The target is the antitoxin of a RelE/RelB toxin-antitoxin system from Alicyclobacillus.

Target sequence: MLLRGVVSTMNVVSNFDEFFDATVSGQPQVVKRDGDIIIVTSLNQMRELLTAYPLNYEYEVDEDGRFAGSICKIELIVADGATVEELRLNLANQLIEYANDYMSDFSRYFNAPNTRPHFPYALRVLLEDDIEAVASALRSVAEDSGETESGGNSSLGCVVDYVEKNKARHFGKVVKDNNAILKAQKDKN

Starting minibinder: MLSKEEIIELAPKVFKKVIEENEGTGNKLTEEEVKDVKEYFKFKVGNFLDAIDEDDDNSVEAIEDVLLKALKRIVRYVQIRNKLR

The predicted pose of the binder on its target:
């Protein structure tokens, strides 16, 4: 590791206030115990890193004039609202709920290939002070194109079209795997 | 601690529970919506089974909780999508 100043857990325990102050006012700290290494940053440093993971959303207007939208980087985080601001607040609520689920069962979400990429967004959400801060951090991608609403160019349309186009392939795999497992169990009996 | 086979058997039970709860609360899904939710849920279960780790908490309660959360999000997704069509 090129970063210098690696400290032991024993040194951290013995000098915790000094370690804490040095982390807040200085560079990231590296703490090592046997073969395990952790990196400790201040909140300000972590928030700076997380600026690389924008909370983007897209939306469409339904037949009743309501706004419906989704978070671009997190599959299935959707909401609706009577206004764009209500939509953002409802998306923020769904984001916070998901992020809490993520952190409450972290190993499962982080070690799964399809949810692992959600980690920086989930963390970014939970480092905000409240739902209004999360809603204020949401950034709309370009939605100035009414022509892009045709045939699944919206974020909601794109996700739905993917599932419909791919559900037979992937769904067939799951069904085949389930049937093979059940058949193997029956054959053993 | 559930095996993959036991999780495959649990998934339809969780599905039925959520569909019945939605009917009981007046959040009734159409027959087509139920089919779409079922298809998407099977896709998510497949992804879950591919990523299962024996070191995680794979108790009935933990697995049911994960599947229930995923399924509720899928239901919301399908219903909101249906409003756009």
């Amino acid at each position: 590791m090129l970063l210098r100043g690696v400290v032991s857990t024993m040194n951290v325990v013995s000098n915790f206030d000094e370690f804490f102050d040095a982390t807040v006012s200085g560079q990231p700290q590296v703490v090592k115990r046997d073969g395990d290494i952790i990196i400790v940053t201040s909140l300000n440093q972590m928030r700076e890193l997380l600026t690389a993971y924008p909370l983007n959303y897209e939306y469409e207007v339904d037949e009743d004039g309501r706004f419906a939208g989704s978070i671009c980087k997190i599959e299935l985080i959707v909401a609706d609202g009577a206004t764009v601001e209500e939509l953002r607040l409802n998306l923020a609520n769904q984001l916070i709920e998901y992020a809490n689920d993520y952190m409450s069962d972290f190993s499962r979400y982080f070690n799964a290939p399809n949810t692992r990429p959600h980690f920086p967004y989930a963390l970014r959400v939970l480092l905000e002070d409240d739902i209004e801060a999360v809603a204020s951090a949401l950034r709309s991608v370009a939605e100035d194109s009414g022509e892009t609403e045709s045939g699944g160019n919206s974020s909601l349309g794109c996700v739905v079209d993917y599932v419909e186009k791919n559900k037979a392939r992937h769904f067939g795999k799951v069904v085949k795997d389930n049937n093979a497992i059940l058949k193997a169990q029956k054959d053993k009996n | 601690m559930l095996s993959k086979e036991e999780i495959i058997e649990l998934a339809p039970k969780v599905f039925k529970k959520v569909i019945e709860e939605n009917e009981g609360t007046g959040n009734k899904l159409t027959e087509e919506e139920v089919k779409d939710v079922k298809e998407y849920f099977k896709f998510k279960v497949g992804n879950f089974l591919d990523a299962i780790d024996e070191d995680d908490d794979n108790s009935v309660e933990a697995i049911e909780d994960v599947l229930l959360k995923a399924l509720k999000r899928i239901v919301r997704y399908v219903q909101i999508r249906n409003k756009l069509r």

None of these binders was made or tested; the structures and binding effects are all computed predictions.

## Variant 1

Together, I8W, Y40H, L49F and I63A likely disfavored complex formation strongly. The binder's Ile8 had rested against target Asn178 and Ile181, and its Tyr40 against Leu76 and Val163, while Leu49 and Ile63 only grazed the target. No reliable complex emerged. Histidine may have suited that hydrophobic patch less than tyrosine, but any of the four could have been responsible.

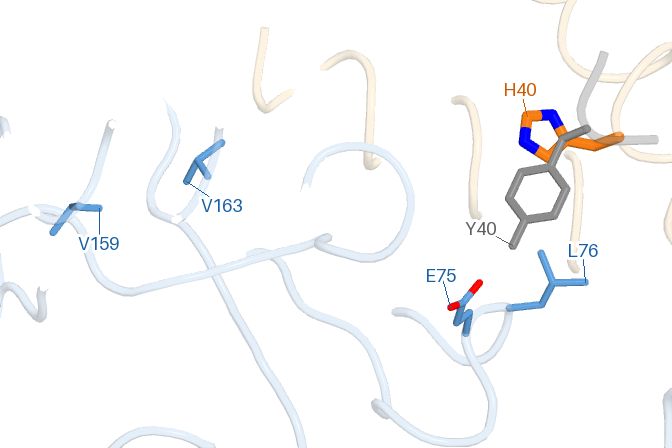
Y40H near Glu75, Leu76, Val159 and Val163, with the old side chain gray, the new one orange and target residues blue. In every panel, a dashed line is a polar contact in that particular model; only those that persist from model to model count as bonds in the text.

## Variant 2

Given I63F and R81I, the binder was predicted to bind worse. Its Phe63 settled against target Arg108, but Ile81 gave up the arginine's packing on target Val160 and its salt bridge to Glu164. The binder's loop also lost hydrogen bonds to target Ser107 and Arg108. These losses may have outweighed the added packing.

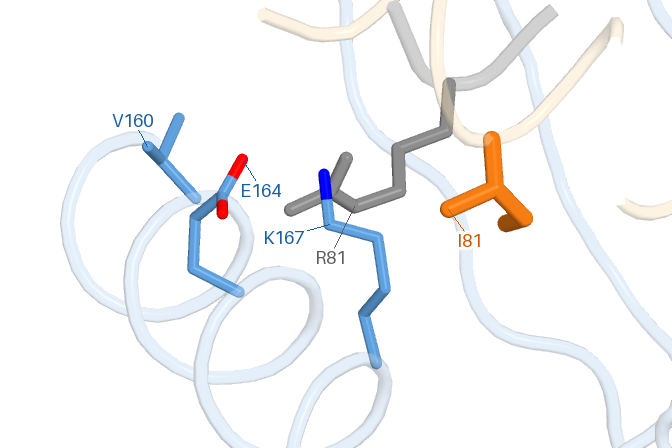
R81I beside target Val160, Glu164 and Lys167.

## Variant 3

Our model suggested that E39I, D50S, R73E and R76W greatly hindered recognition, leaving no dependable pose. Binder Glu39 had touched target Phe171, and Arg76 had lain against Val78 and Gln94. Binder Asp50 and Arg73 had formed salt bridges with target Lys173 and Asp101, respectively. Placing glutamate opposite that aspartate plausibly turned attraction into repulsion, though it was never tried alone.

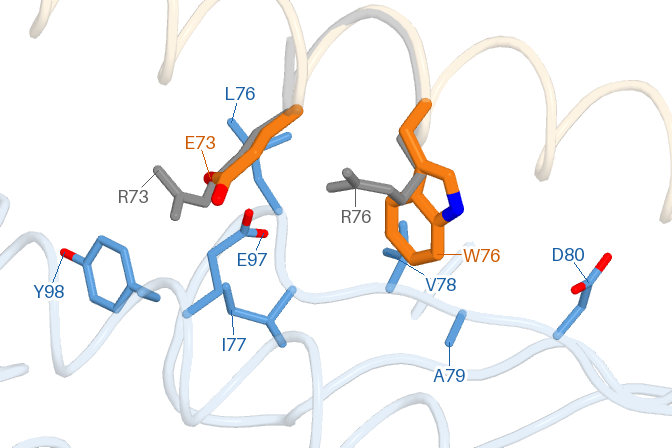
R76W and R73E, laid onto the earlier pose, near target Leu76, Val78, Asp80, Glu97 and Tyr98.

## Variant 4

The K42A, Y77W variant looked like a far worse binder in the prediction. Binder Ala42 still touched target Phe171. Trp77 kept the tyrosine's contacts with target Leu76 and Val78, but lost its hydrogen bond to the Leu156 backbone. The binder shifted and let go of target His170 and Asn114, perhaps because the larger ring fitted poorly.

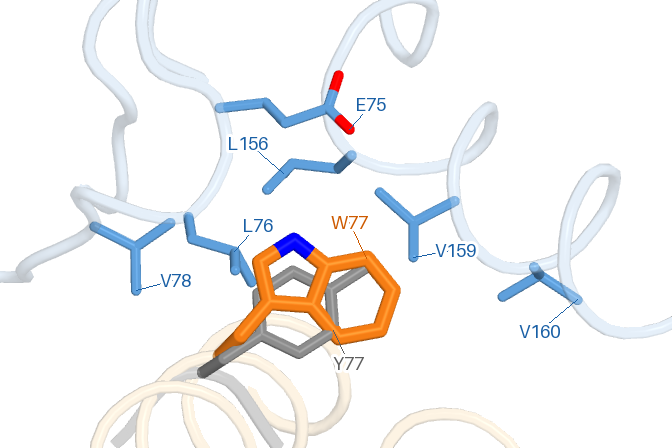
Y77W among target Leu76, Val78, Leu156, Val159 and Val160.

## Variant 5

What N47E and V66F did to predicted binding was improve it. Binder Glu47 stayed against target Asn114 and hydrogen-bonded to it, replacing the asparagine's bond to His170. Binder Phe66 reached target Tyr109 as well as Arg108, where valine had met only the arginine. A broad ring can cover both side chains, although either substitution could have supplied the gain. This became the running best.

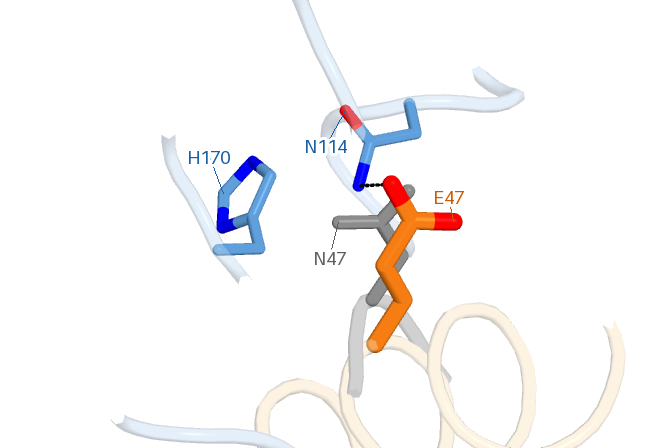
N47E beside target Asn114 and His170.

## Variant 6

With P12W, F66W, I80Y and R81Y, the modelled binder engaged the target much less readily. Its position 12 made no lasting contact either way, and Trp66 kept the same partners. Binder Tyr80 spread onto target Ala68, Gly69 and Ser70, but Tyr81 lost Val160 and only brushed Glu164. The pose moved, pulling binder Tyr77 off target Val78. All four were discarded.

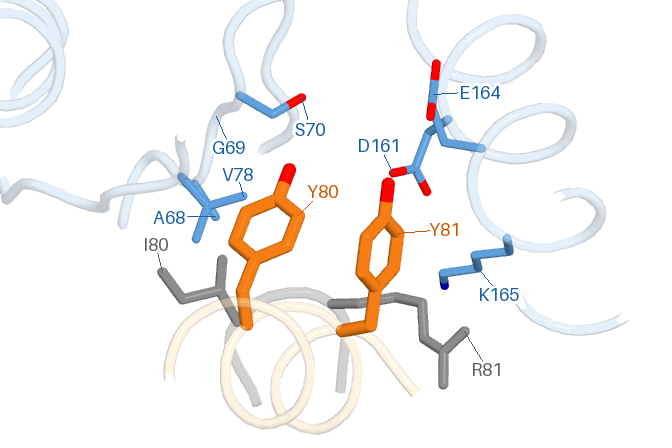
I80Y and R81Y near target Ala68, Gly69, Ser70, Val78 and Glu164.

## Variant 7

E23Q, K44E, D55A and I80Y likely favored complex formation. Binder Tyr80 again covered target Ala68, Gly69, Ser70 and Val78, where isoleucine had reached Val78 and Ala79; small strand residues presumably left room for a flat ring. Binder Glu44 traded the lysine's salt bridge with target Glu75 for a hydrogen bond to Asn114, Ala55 newly met Arg108, and position 23 stayed out of contact.

As the pose shifted, binder Glu47 gained target Pro113, the Asn114 backbone and a salt bridge with Lys173. All four substitutions were carried forward. Tyr80 had now appeared in both a loss and a gain, so its own contribution remained uncertain.

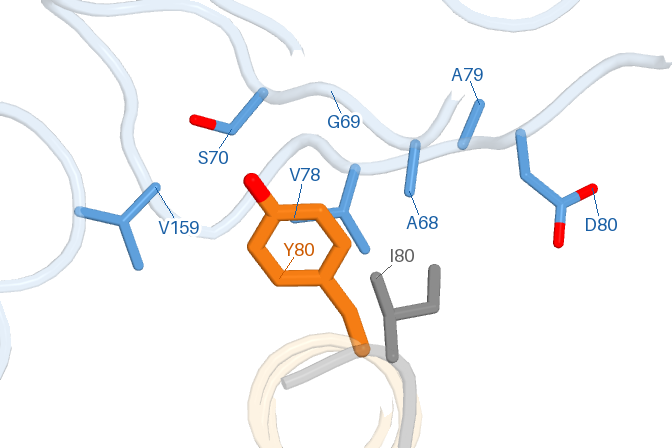
I80Y against target Ala68, Gly69, Ser70, Val78 and Val159.

## Variant 8

Given F43Y and F48S, the binder was expected to bind better. Its Phe43 had lain against target Arg169 and His170, whereas Tyr43 sat against Asn114 and Asn178, polar neighbors that may suit a hydroxyl-bearing ring. Ser48 gave up the phenylalanine's contact with target Arg108, and binder Ala51 picked it up, possibly because the helix had room to resettle. Although binder Glu47 lost its salt bridge, this became the running best.

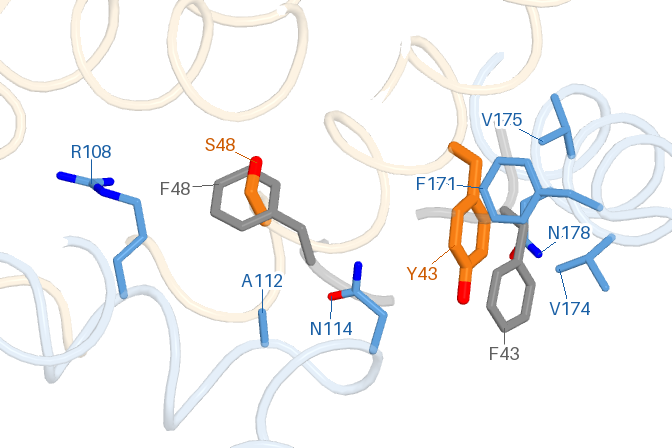
F43Y and F48S near target Arg108, Ala112, Asn114 and Asn178.

## Variant 9

Our model suggested that Y40H, K69R, I74V and K83Q severely hindered recognition, with no trustworthy pose. Binder Tyr40 had by now been resting on target Phe171 and Val175, and Ile74 grazed Leu76. Binder Lys69 and Lys83 had paired with target Asp101 and Asp80, respectively. Glutamine could not replace that charge, and Y40H had again accompanied a collapse, but neither was isolated.

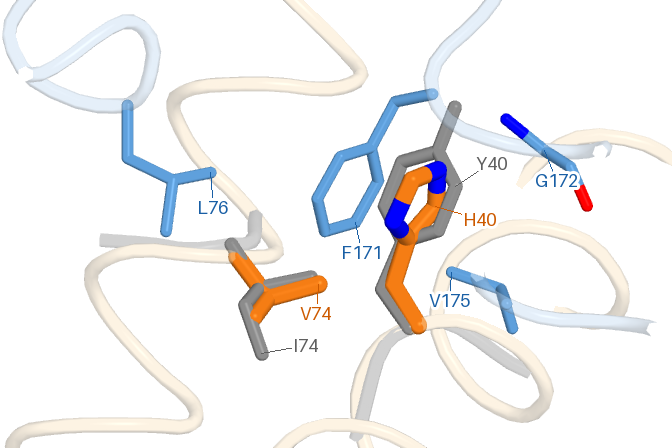
Y40H and I74V, laid onto the earlier pose, near target Leu76, Phe171 and Val175.

## Variant 10

In the prediction, the I63T, K83R variant looked neither better nor worse than the running best. Binder Arg83 preserved the salt bridge with target Asp80, suggesting that either positive side chain could serve. Thr63, like isoleucine, only skimmed target Arg108. Some packing on target Pro113 and Asn111 disappeared, and the pair was not kept.

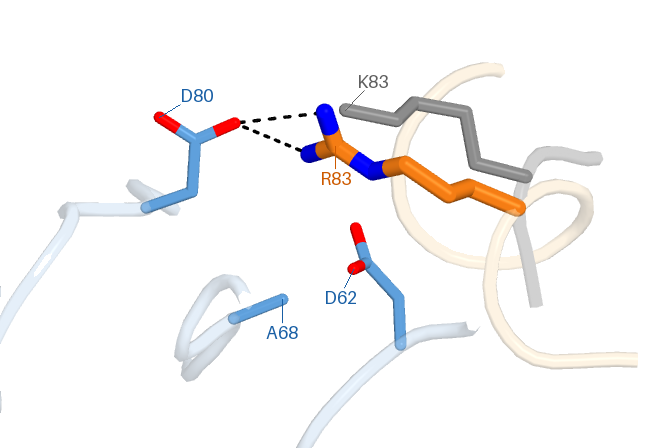
K83R near target Asp62, Ala68 and Asp80.

## Variant 11

What Y43V, E47Y, S48R and L84R did to computed binding was essentially nothing. Binder Val43 lost the tyrosine's contacts, and Tyr47 stayed on target Pro113 and Asn114 without the backbone hydrogen bond. However, binder Arg48 hydrogen-bonded to target Asn114 and the Arg108 backbone, while Arg84 added salt bridges with Glu58 and Glu60. Gains and losses may have cancelled, and the running best stood.

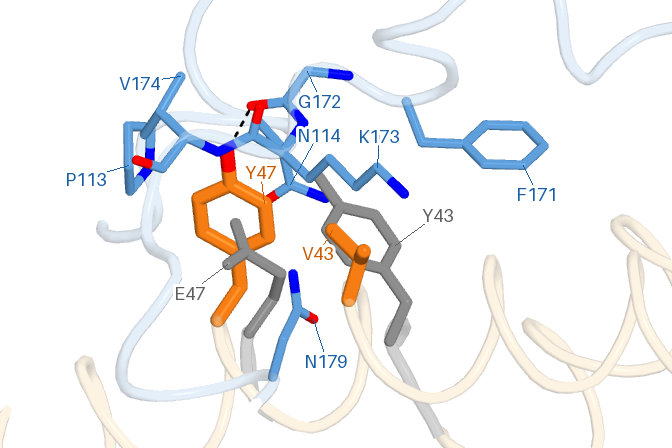
E47Y and Y43V near target Pro113, Asn114, Phe171 and Val174.

## Variant 12

Carrying N58L and A62T, the binder was predicted to bind much less readily. Its Asn58 had hydrogen-bonded to target Arg108, which leucine's side chain cannot do; position 62 only brushed that arginine before and after. Binder Ala51 and Ala55 also came off Arg108, so the lost bond may have helped hold this region in place.

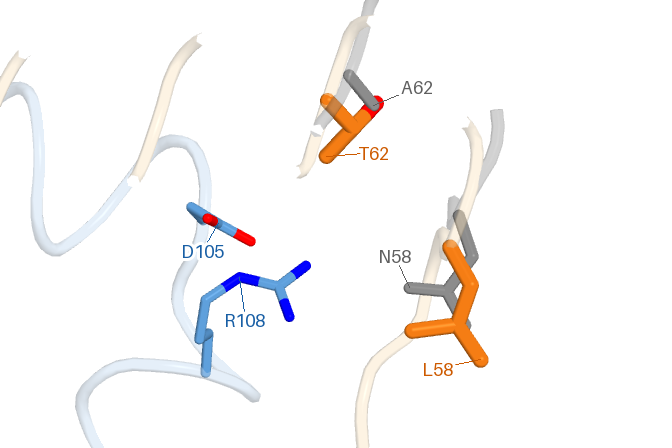
N58L and A62T beside target Asp105 and Arg108.

## Variant 13

D50Q and D57E likely left complex formation about unchanged. Binder Gln50 still lay against target Pro113, and Glu57 kept the hydrogen bond to Arg108. That bond used the binder's backbone, which may explain the tolerance. Binder Asp56 gained a bond to target Ser107, but neither substitution was retained.

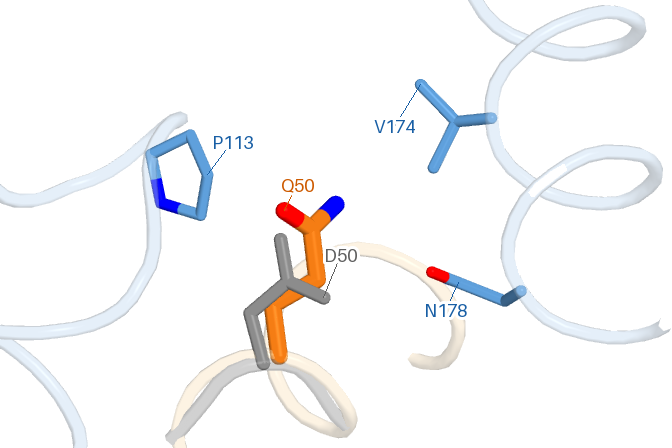
D50Q near target Pro113, Val174 and Asn178, with the old binder laid onto the new pose.

## Variant 14

Given V37A, Y40F, K42Q and N58L, the binder was expected to bind far worse. Its position 37 remained out of contact. Phe40 moved from target Phe171 and Val175 to Leu76 and Tyr162, Gln42 loosened the contact with Leu182, and Leu58 again forfeited the bond to Arg108. The shifted binder also lost packing on target Pro113, so several disruptions may have combined.

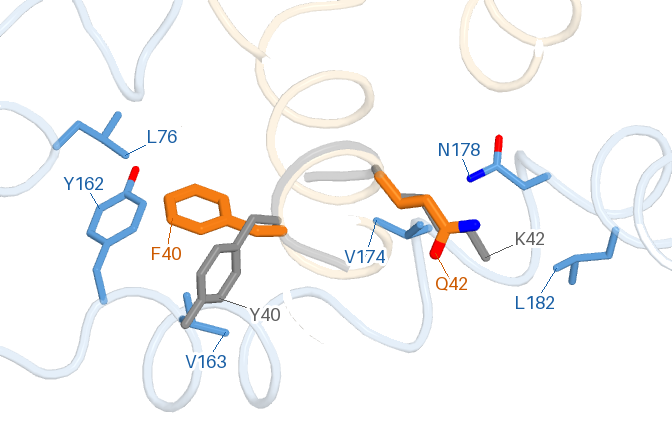
Y40F and K42Q near target Leu76, Tyr162, Asn178 and Leu182, with the old binder laid onto the new pose.

## Variant 15

Our model suggested that A51L and R81K hindered recognition. Binder Ala51 had nestled among target Arg108, Asn111 and Ala112; leucine kept only the last two. Lys81 touched target Val159, where arginine no longer had a steady partner. The pose shifted, and binder Glu47 lost target Pro113 and the Asn114 backbone, perhaps because leucine was too bulky for so close an approach.

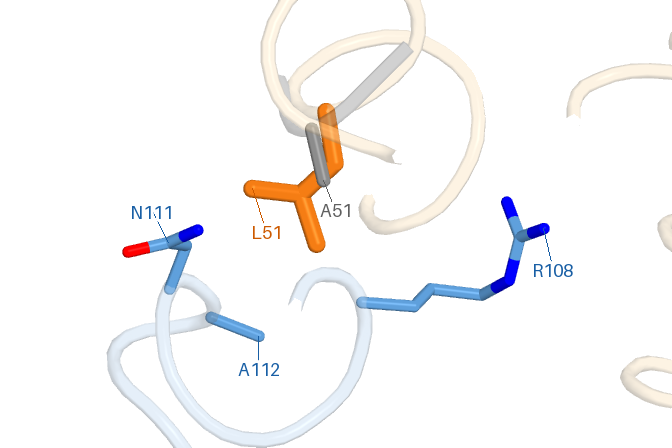
A51L beside target Arg108, Asn111 and Ala112, with the old binder laid onto the new pose.

## Variant 16

The modelled K42T, A62Y variant looked like a much worse binder than the running best. Binder Thr42 lost the lysine's contact with target Leu182, possibly for lack of reach, while Tyr62 still only grazed Arg108. The binder moved, shedding contacts with target Asn114, Pro113 and Val78. The small local changes did not fully explain so large a loss.

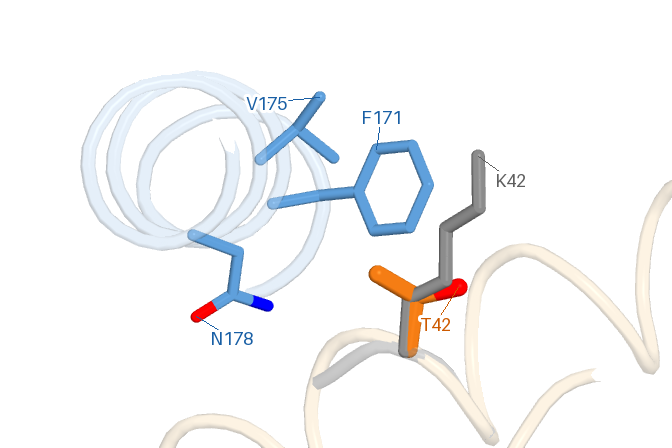
K42T near target Phe171, Val175 and Asn178, with the old binder laid onto the new pose.

## Variant 17

What E5Q, Y43H, S48I and D57E did to predicted binding was reduce it. Binder Gln5 lost target Asn189, His43 left Asn114 and Asn178, and Ile48 scarcely met Arg108. Binder Glu57 kept its backbone bond, but Glu47 and Asp50 came away from target Pro113 as the pose shifted. Since D57E had been tolerated earlier, the other substitutions seemed likelier causes.

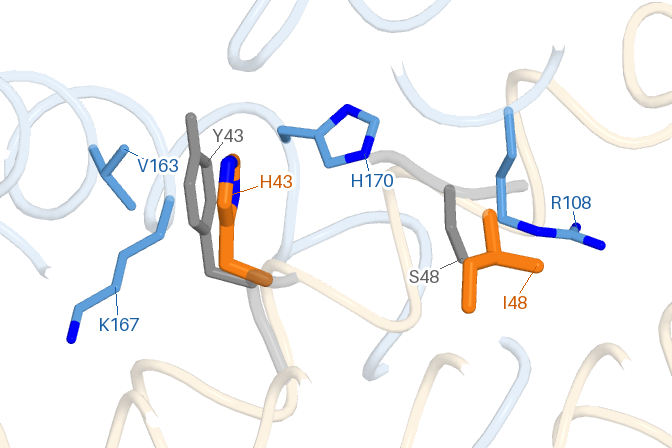
Y43H and S48I near target Arg108, Val163, Lys167 and His170, with the old binder laid onto the new pose.

## What the predictions favored

The overall best was variant 8, carrying E23Q, F43Y, K44E, N47E, F48S, D55A, V66F and I80Y. It had a confidently modelled interface and was predicted to bind far better than the start.

Final sequence: MLSKEEIIELAPKVFKKVIEENQGTGNKLTEEEVKDVKEYFKYEVGESLDAIDEADDNSVEAIEDFLLKALKRIVRYVQYRNKLR

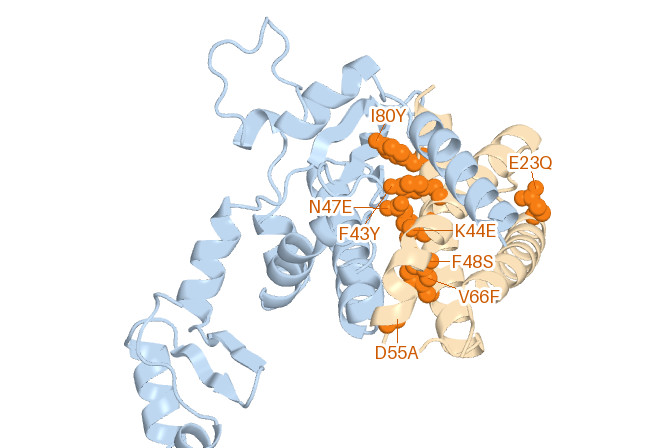
The final complex, with the target pale blue, the binder pale orange and side chains that differ from the start as orange spheres.

Substitutions always came in groups, so these preferences remained inferences. Along the binder's third helix, the predictions favored aromatic rings: Phe66 against target Arg108 and Tyr109, Tyr77 against Leu76 and Phe171, and Tyr80 across the strand at Ala68 to Ser70. They also favored positive charges, with binder Lys69 and Arg73 facing target Asp101, and lysine or arginine at 83 facing Asp80.

The target's Arg108 to Asn114 stretch appeared to suit small residues at binder positions 51 and 55, and hydrogen bonding from Asn58 and the backbone of position 57. Binder Tyr43, Glu47 and Ser48 worked well there, though another combination did about as well. Binder Tyr40 and Lys42 held the target's helix from Phe171 to Leu182, and every variant replacing either fared far worse.

The predictions argued against leucine at binder position 58, extra bulk at 51 or 77, and negative charge at 73. New contacts were of little predicted help when the binder slipped away from target Arg108, Pro113 or Asn114.